Designing a nanobody against a VapC family toxin

A phenylalanine on a loop, with acidic residues close by in the chain, was the most distinctive residue of this site. The target was a bacterial VapC family toxin from a type II toxin-antitoxin system, and the binder was a nanobody. All structures and binding effects here were model predictions, and experiments might show something different.

Target sequence: MRYLLDTHTLLWWIDGQPLSEEANKVLEDFGNDVLVSVVSRWEISIKESKGRLQPPSDLPELIADSGFDVLPVRWAHARRISELPPHHLDPFDRMLVAQAMEESCVILSRDPHLGAYDVDVVRA

Starting nanobody: QLQLVESGGGLVQAGGSLRLSCTASGSTGKAGWFRQGPGKEREFVAVIIGANAKTYYVDSVKGRFTISRDNAKNTLYLQMNSLKSEDTAVYYCAAKSKYDSFEVYWGKGTRVTVSS

A model of the two together, with the target as the first chain:
């Protein structure tokens, strides 16, 4: 299975915070591909510039050490956003949903708003 | 291409200890141990993930086995204590490359035999 972390789930993982039992089973299974979107890096950068987040300076190495792959933004991902229902306004979450649809990913997240979209979500 | 070489297998008496090593030809992200006992399917034993060394174990080895990693040496370890006859198996090292993590690489395995 392919899984896409939302930004908060990535940060909790990097910080060593406990995740759900379901999320841990996803992460320990070698048959799963776990993806981190460039959109999450973008969101982190915006929050950092506003002084609302201080990510570790070695974040790319921490992602690679975890065995996560980086998912770039492609034209098809950006196009899909226009087809999403207008459930909420967060552009980062809307892009993650669009990417999950295009890439057939299950999203790992605790955000209840993602349940409004036609994507599979595993509680982080 | 990531190459994995296990060592440290052997014959040990029940209640004894053994330490397995796995040397990788490059940096790893997710790395772990599996085992295949006689007439059984290969089963998960332990995994270590990330720089904060998050670890997970199959229930049957919790408290007895410890996975660890030395990233400077590209070496994965499995410390096996309080060994039981049911721990008899071929133990396989498995890892995903740090830079190409969609593929799982496997070692050839090292045999562990626990005698009563």
């Amino acid at each position: 299975m392919r899984y896409l972390l939302d930004t908060h789930t990535l940060l909790w993982w990097i910080d060593g915070q406990p995740l759900s039992e379901e999320a841990n089973k996803v992460l320990e299974d070698f048959g799963n591909d776990v993806l981190v979107s460039v959109v999450s890096r973008w969101e982190i950068s915006i929050k950092e510039s506003k002084g609302r987040l201080q990510p570790p300076s070695d974040l790319p190495e921490l992602i690679a050490d975890s065995g996560f792959d980086v998912l770039p933004v492609r034209w098809a991902h950006a196009r899909r956003i226009s087809e999403l229902p207008p459930h909420h306004l967060d552009p980062f979450d809307r892009m993650l949903v669009a990417q999950a649809m295009e890439e057939s990913c299950v999203i790992l997240s605790r955000d209840p708003h993602l349940g409004a979209y036609d994507v599979d979500v595993v509680r982080a | 291409q990531l190459q994995l070489v296990e060592s440290g297998g052997g014959l040990v008496q029940a209640g004894g200890s053994l330490r397995l090593s796995c040397t990788a030809s490059g940096s790893t992200g997710k790395a772990g141990w599996f085992r295949q006992g006689p007439g059984k399917e290969r089963e998960f034993v332990a995994v270590i993930i990330g720089a904060n060394a998050k670890t997970y174990y199959v229930d049957s080895v919790k408290g007895r086995f410890t996975i660890s990693r030395d990233n400077a040496k590209n070496t994965l370890y499995l410390q096996m204590n309080s060994l039981k006859s049911e721990d008899t198996a071929v133990y396989y090292c498995a890892a995903k490359s740090k830079y190409d993590s969609f593929e799982v690489y496997w070692g050839k395995g090292t045999r562990v035999t626990v005698s009563s």

Numbering ran sequentially along each chain, without an antibody scheme. At the start, the binder's Lys30, Phe34, Val47, Lys96 and Val104 surrounded that phenylalanine, target Phe30, while other binder residues reached target Trp13 and Asp65. Every swap was made in the binder, and each candidate was compared with the baseline, the best design up to that point.

The first candidate carried Gly29→Ala + Lys54→Arg + Ser101→Pro. Gly29 had grazed target Ala64, Asp65 and Gly67, Lys54 had rested on target Trp13, and Ser101 had hydrogen-bonded to target Asp69. The resulting complex was predicted to be far tighter, and this design became the baseline. Arg54 hydrogen-bonded to the target backbone at Trp12, Trp13 and Gln17 while lying against Trp13 and Gly16. Ala29 met target Asp65, and Pro101 settled on target Gly67 and Asp69. Arginine's branched tip suits backbone carbonyls, but no single swap could take the credit.

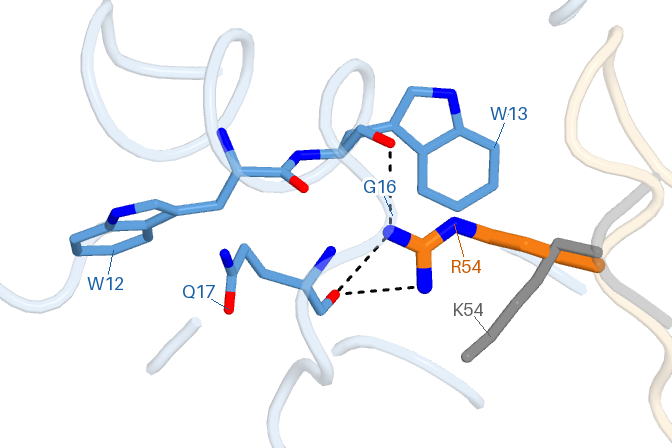
Lys54→Arg, with the old side chain gray, the new one orange, and target Trp12, Trp13, Gly16 and Gln17 blue. In every panel, a dashed line is a polar contact in that particular model; only those that persist from model to model count as bonds in the text.

Asn52→Ile replaced a residue that hydrogen-bonded to the backbone of target Ile14. Predicted binding remained comparable, and the baseline stood. Isoleucine only brushed target Trp13, Ile14 and Gly16, suggesting that the hydrogen bond was dispensable.

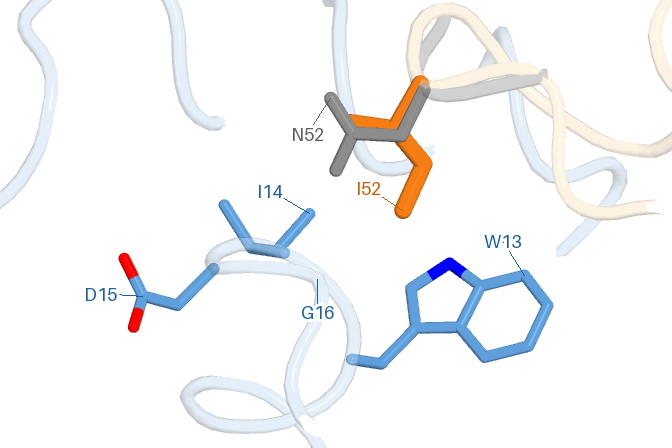
Asn52→Ile beside target Trp13, Ile14, Asp15 and Gly16.

Arg54→Ser shortened the side chain that bonded to the target backbone around Trp13. When it was introduced into the baseline, modelled binding declined. Serine still touched target Trp13, but the arginine's hydrogen bonds vanished, as did the bond from binder Asn52 to target Ile14. Serine was probably too short to reach that backbone.

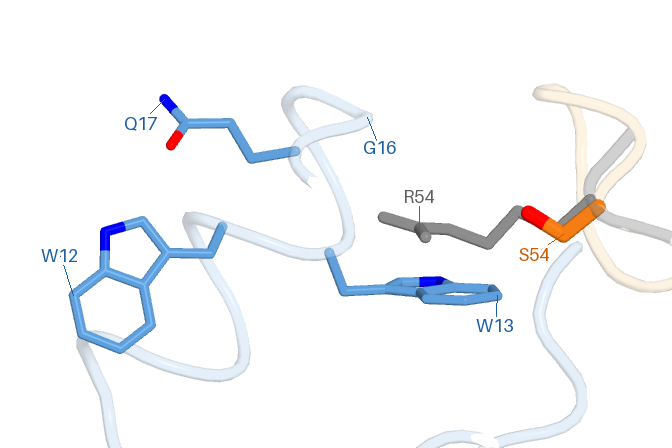
Arg54→Ser with target Trp12, Trp13, Gly16 and Gln17.

Ile49→Leu altered a residue nestled against target Trp13 and Ser66. This candidate was a far weaker predicted hit than the baseline. It could not be placed reliably on the target, so its contacts were unknown. Since the two side chains differ only in branching, the fit here may have depended on exact shape.

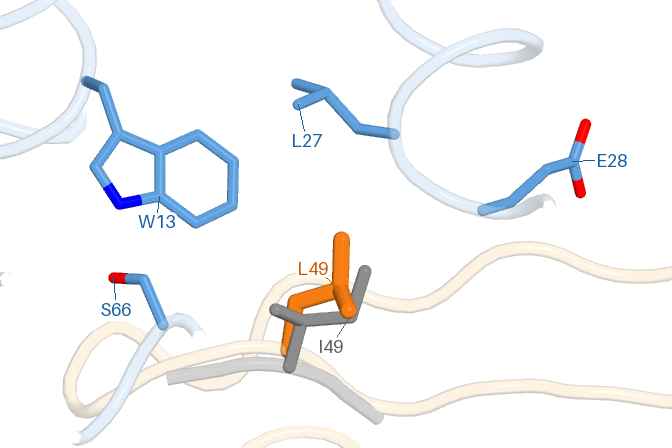
Ile49→Leu with target Trp13, Leu27, Glu28 and Ser66.

In Ala51→Ser + Asn52→Arg + Pro101→Asp, the old alanine had touched target Asp65, the asparagine target Ile14, and the proline target Gly67 and Asp69. The complex was expected to be about as tight as the baseline's, and the swaps were not kept. Ser51 gained a hydrogen bond to target Asp65, and Arg52 preserved the bond to target Ile14 while reaching Asp15. Asp101, however, put a negative charge near target Asp69, so gains and repulsion may have cancelled.

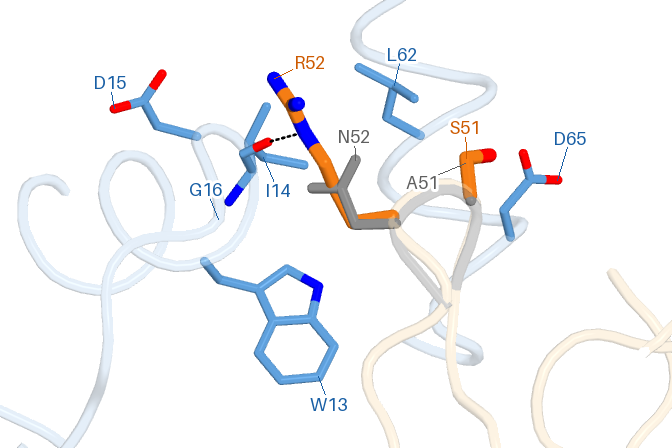
Asn52→Arg + Ala51→Ser with target Trp13, Ile14, Asp15 and Asp65.

Asn52→Ser put a smaller polar residue in place of the one bonded to target Ile14. Computed binding deteriorated. Serine made no lasting contact, and binder Lys96 lost its hydrogen bond to the backbone of target Phe30. Because isoleucine had been tolerated without bonding to target Ile14, side-chain bulk may have mattered more than that bond.

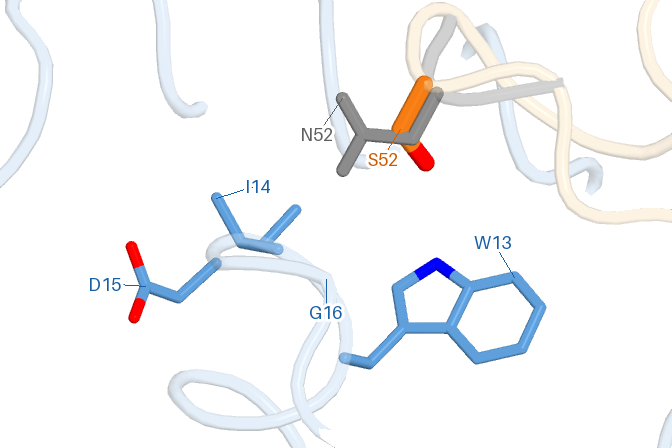
Asn52→Ser beside target Trp13, Ile14, Asp15 and Gly16.

Arg54→Leu placed a hydrophobic side chain where arginine had lain on target Trp13 and bonded to the nearby backbone. With this swap, predicted binding fell sharply. Leucine kept the tryptophan contact but could not supply the hydrogen bonds, and binder Lys96 lost its own bonds to the target backbone. Together with the serine result, this suggested that arginine's polar tip mattered beyond simply covering the ring.

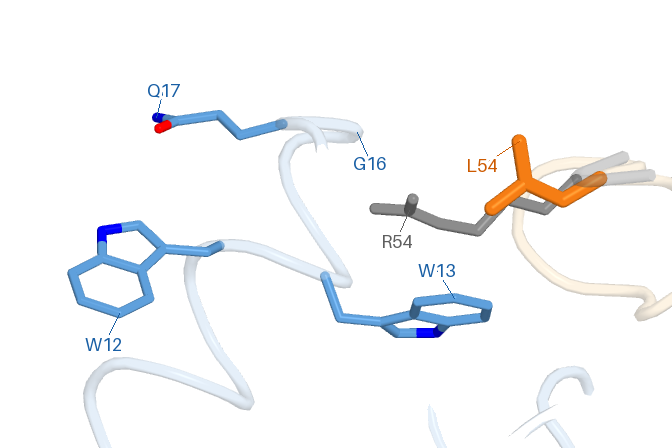
Arg54→Leu with target Trp12, Trp13, Gly16 and Gln17.

The next candidate combined Gly32→Tyr + Ile49→Arg + Lys98→Leu. Gly32 had skimmed target Phe30, Ile49 had pressed on target Trp13 and Ser66, and Lys98 had formed a salt bridge with target Asp65. It was a much weaker hit than the baseline in the prediction, with no dependable bound arrangement. Crowding, a buried charge or removal of the salt bridge could each have contributed.

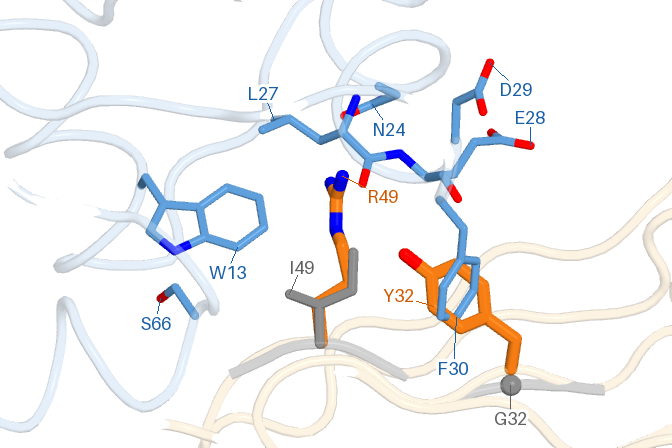
Ile49→Arg + Gly32→Tyr laid onto the baseline's pose, with target Trp13, Glu28, Phe30 and Ser66.

Gly32→Tyr was then made alone, at the glycine on the edge of target Phe30. The complex was predicted to be far looser than the baseline's, and again its geometry was uncertain. This swap was therefore enough for a large loss, possibly because tyrosine took space that the target's ring needed.

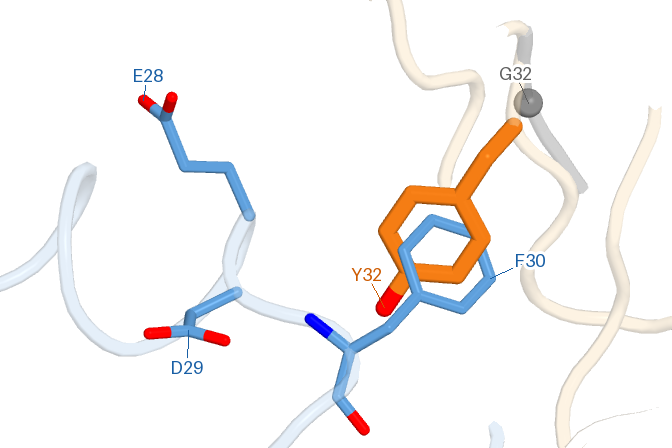
Gly32→Tyr laid onto the baseline's pose, with target Glu28, Asp29 and Phe30.

Phe102→Thr removed an aromatic ring that lay against target Asp33, Leu35 and Asp69. Predicted binding improved, and the swap joined the baseline. Threonine only grazed the two aspartates, while binder Pro101 gained contact with target Phe68 and binder Lys96 lost its bond to target Phe30. A small polar residue may have suited this acidic patch better than a large hydrophobic one, despite touching less of it.

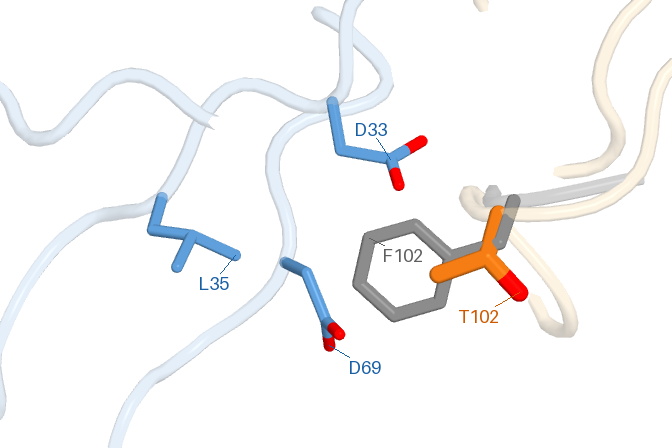
Phe102→Thr with target Asp33, Leu35 and Asp69.

Gly32→Asn gave the glycine bordering target Phe30 a modest polar side chain. When it entered the new baseline, modelled binding declined steeply, and no trustworthy placement emerged. With tyrosine and asparagine both so costly, lack of room seemed the likeliest explanation.

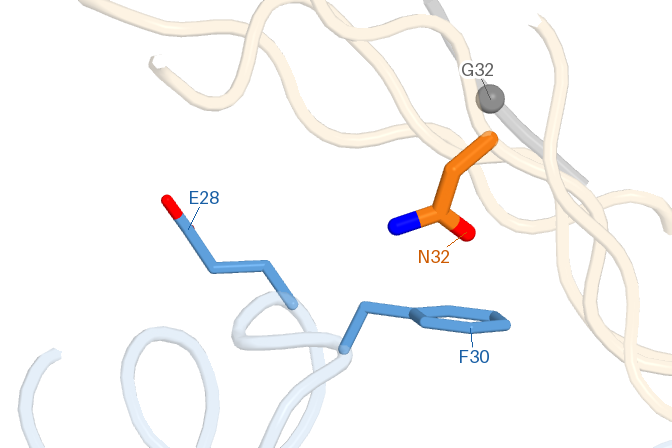
Gly32→Asn near target Glu28 and Phe30.

Gly50→Ala added a methyl group where the binder's backbone hydrogen-bonded to that of target Asp65. The candidate was a weaker predicted hit than the baseline. Ala50 touched target Asp65, but the backbone bond moved to binder Ala51. Binder Asn52 lost its bond to target Ile14, and binder Lys98 its packing against target Asp65. The methyl group probably nudged the loop out of position.

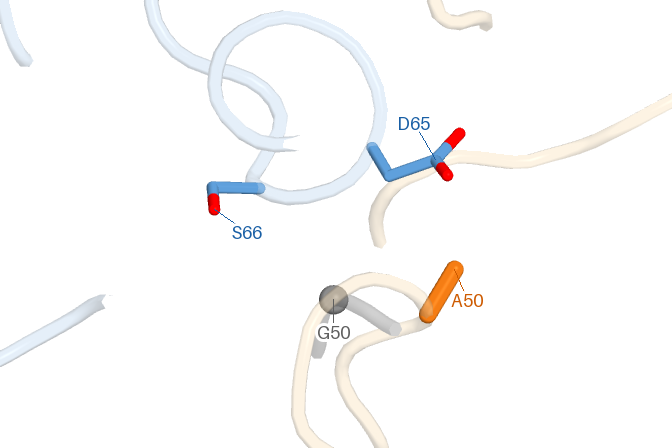
Gly50→Ala beside target Asp65 and Ser66.

Tyr56→His + Ala95→Gln + Lys96→Glu came together. Tyr56 had hydrogen-bonded to target Asn24 and leaned on target Glu28, and Ala95 had brushed target Phe30. Lys96 had bonded to the backbone of target Asn32 and paired with target Asp33. The computed complex was far looser than the baseline's. His56 kept the packing without the hydrogen bond, Gln95 remained marginal, and Glu96 touched target Phe30 but made neither of the lysine's polar links. Charge reversal near an aspartate was a plausible cause, though it was not isolated.

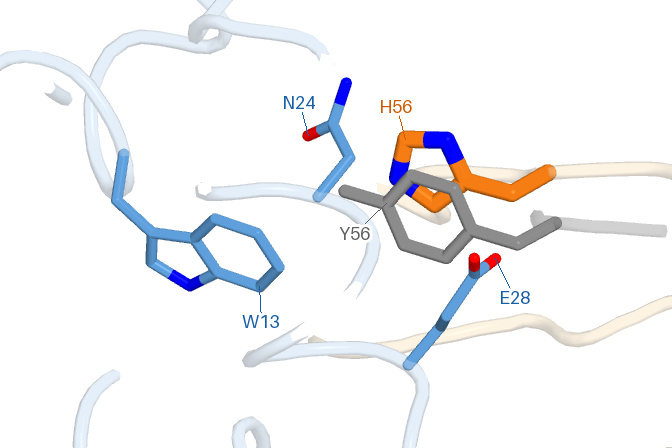
Tyr56→His with target Trp13, Asn24 and Glu28.

Val104→Met lengthened a side chain resting on target Phe30. Binding deteriorated in the model. Methionine still met that residue, and binder Lys96 even regained its hydrogen bond to the backbone there, so the contacts did not explain the loss.

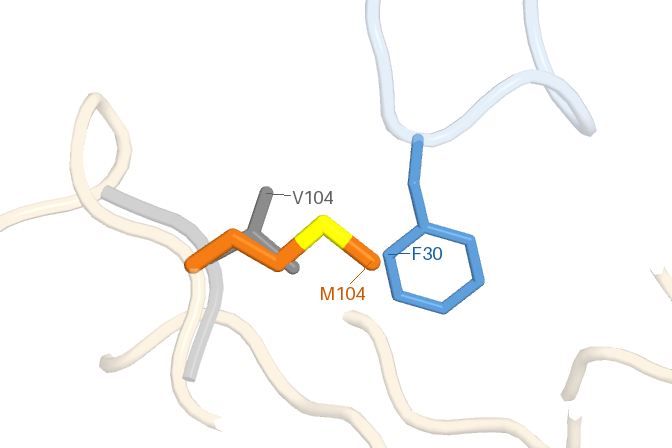
Val104→Met beside target Phe30.

Ala29→Arg introduced a long, positive side chain where alanine touched target Asp65. Once it was in place, predicted binding dropped far below the baseline's, and the binder had no reliable position on the target. Glycine and alanine had both fitted here, so arginine's bulk may have outweighed any attraction to the aspartate.

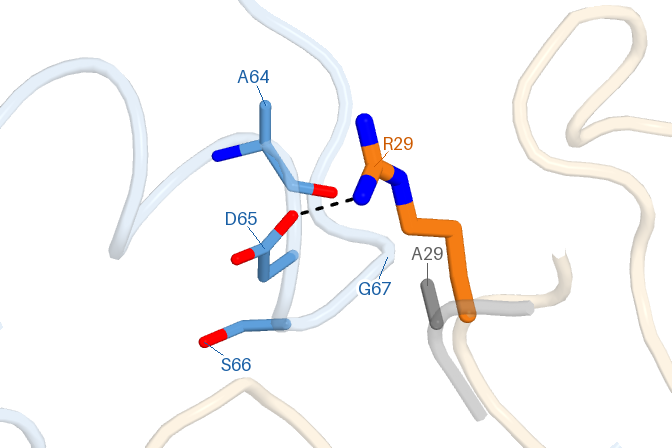
Ala29→Arg with target Ala64, Asp65, Ser66 and Gly67.

Lys30→Met replaced a lysine that hydrogen-bonded to the backbone of target Leu27 and Asp29 and lay along target Glu28 and Phe30. This candidate was a stronger predicted hit and became the baseline. Methionine gave up those bonds and fitted against target Glu28, Asp29 and Phe30. Binder Lys96 recovered its bond to the backbone of target Phe30 but lost its salt bridge to target Asp33. An uncharged chain of similar length was probably easier to bury beside the ring.

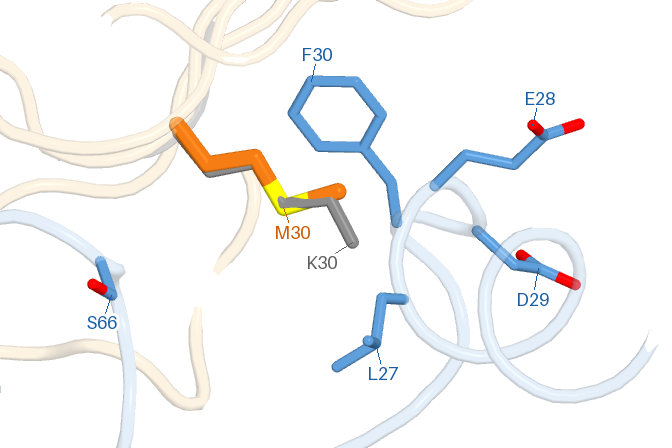
Lys30→Met with target Leu27, Glu28, Asp29 and Phe30.

Val47→Gln changed a residue packed against target Glu28 and Phe30. The complex was expected to be far looser than the baseline's. Glutamine kept both contacts and added a hydrogen bond to the backbone of target Glu28, while binder Pro101 parted from target Phe68. The new bond may not have repaid the cost of burying a larger, polar group.

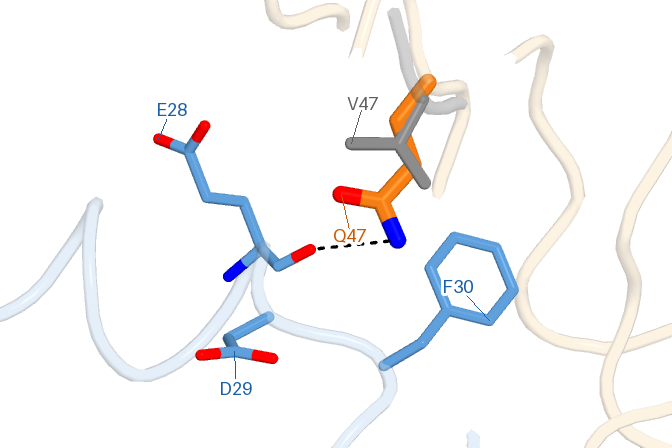
Val47→Gln with target Glu28, Asp29 and Phe30.

Glu103→Arg reversed the charge of a residue that had no persistent contact with the target. Predicted binding remained comparable, and the baseline was retained. Arginine found no steady partner either, which probably explained the tolerance, although binder Ala51 slipped away from target Asp65.

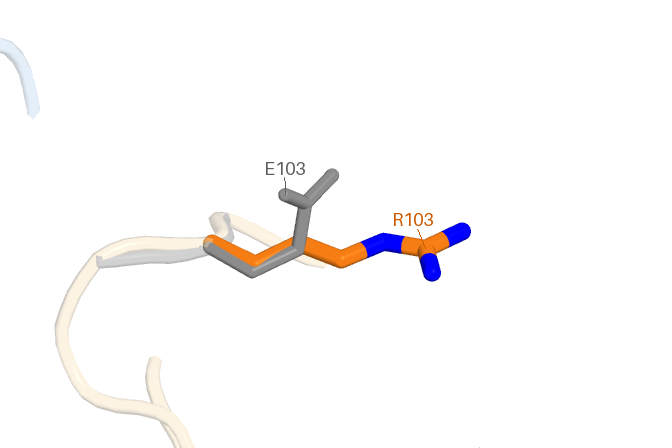
Glu103→Arg, with no target residue near enough to be drawn.

The best design overall carried Gly29→Ala + Lys30→Met + Lys54→Arg + Ser101→Pro + Phe102→Thr. It was predicted to bind far better than the starting nanobody, and its interface was modelled with confidence.

Final nanobody: QLQLVESGGGLVQAGGSLRLSCTASGSTAMAGWFRQGPGKEREFVAVIIGANARTYYVDSVKGRFTISRDNAKNTLYLQMNSLKSEDTAVYYCAAKSKYDPTEVYWGKGTRVTVSS

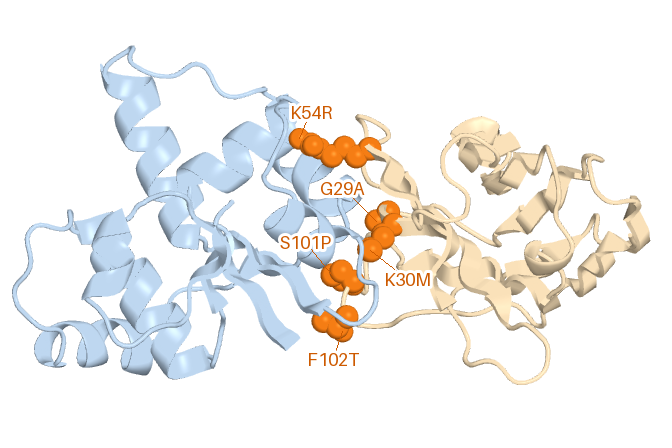
The whole final complex, with the target pale blue, the binder pale orange, and side chains that differ from the start as orange spheres.

Around target Phe30, the predictions favored a snug, largely hydrophobic pocket built from binder Met30, Phe34, Val47, Ala94 and Val104, with binder Gly32 apparently leaving room and Lys96 bonding to the target backbone. At target Trp13, they favored the branched shape of binder Ile49 and the long hydrogen-bond donor Arg54, with something larger than serine at binder position 52. Target Asp65 was met by the small binder residues Ala29, Gly50 and Ala51 and the positive Lys98. Binder Tyr56 bonded to target Asn24, and binder Pro101 and a small, polar Thr102 lay by target Asp69. The separate contributions of binder positions 51, 56, 96, 98 and 101 were never isolated.

In the binder, the predictions disfavored added bulk at positions 29, 32, 50 and 104, a polar glutamine at 47, and even the conservative leucine at 49. They also disfavored giving up Arg54 and, less certainly, placing acidic side chains near the target's aspartates. Overall, they favored side chains of the fitting size and polarity over those that merely added a contact.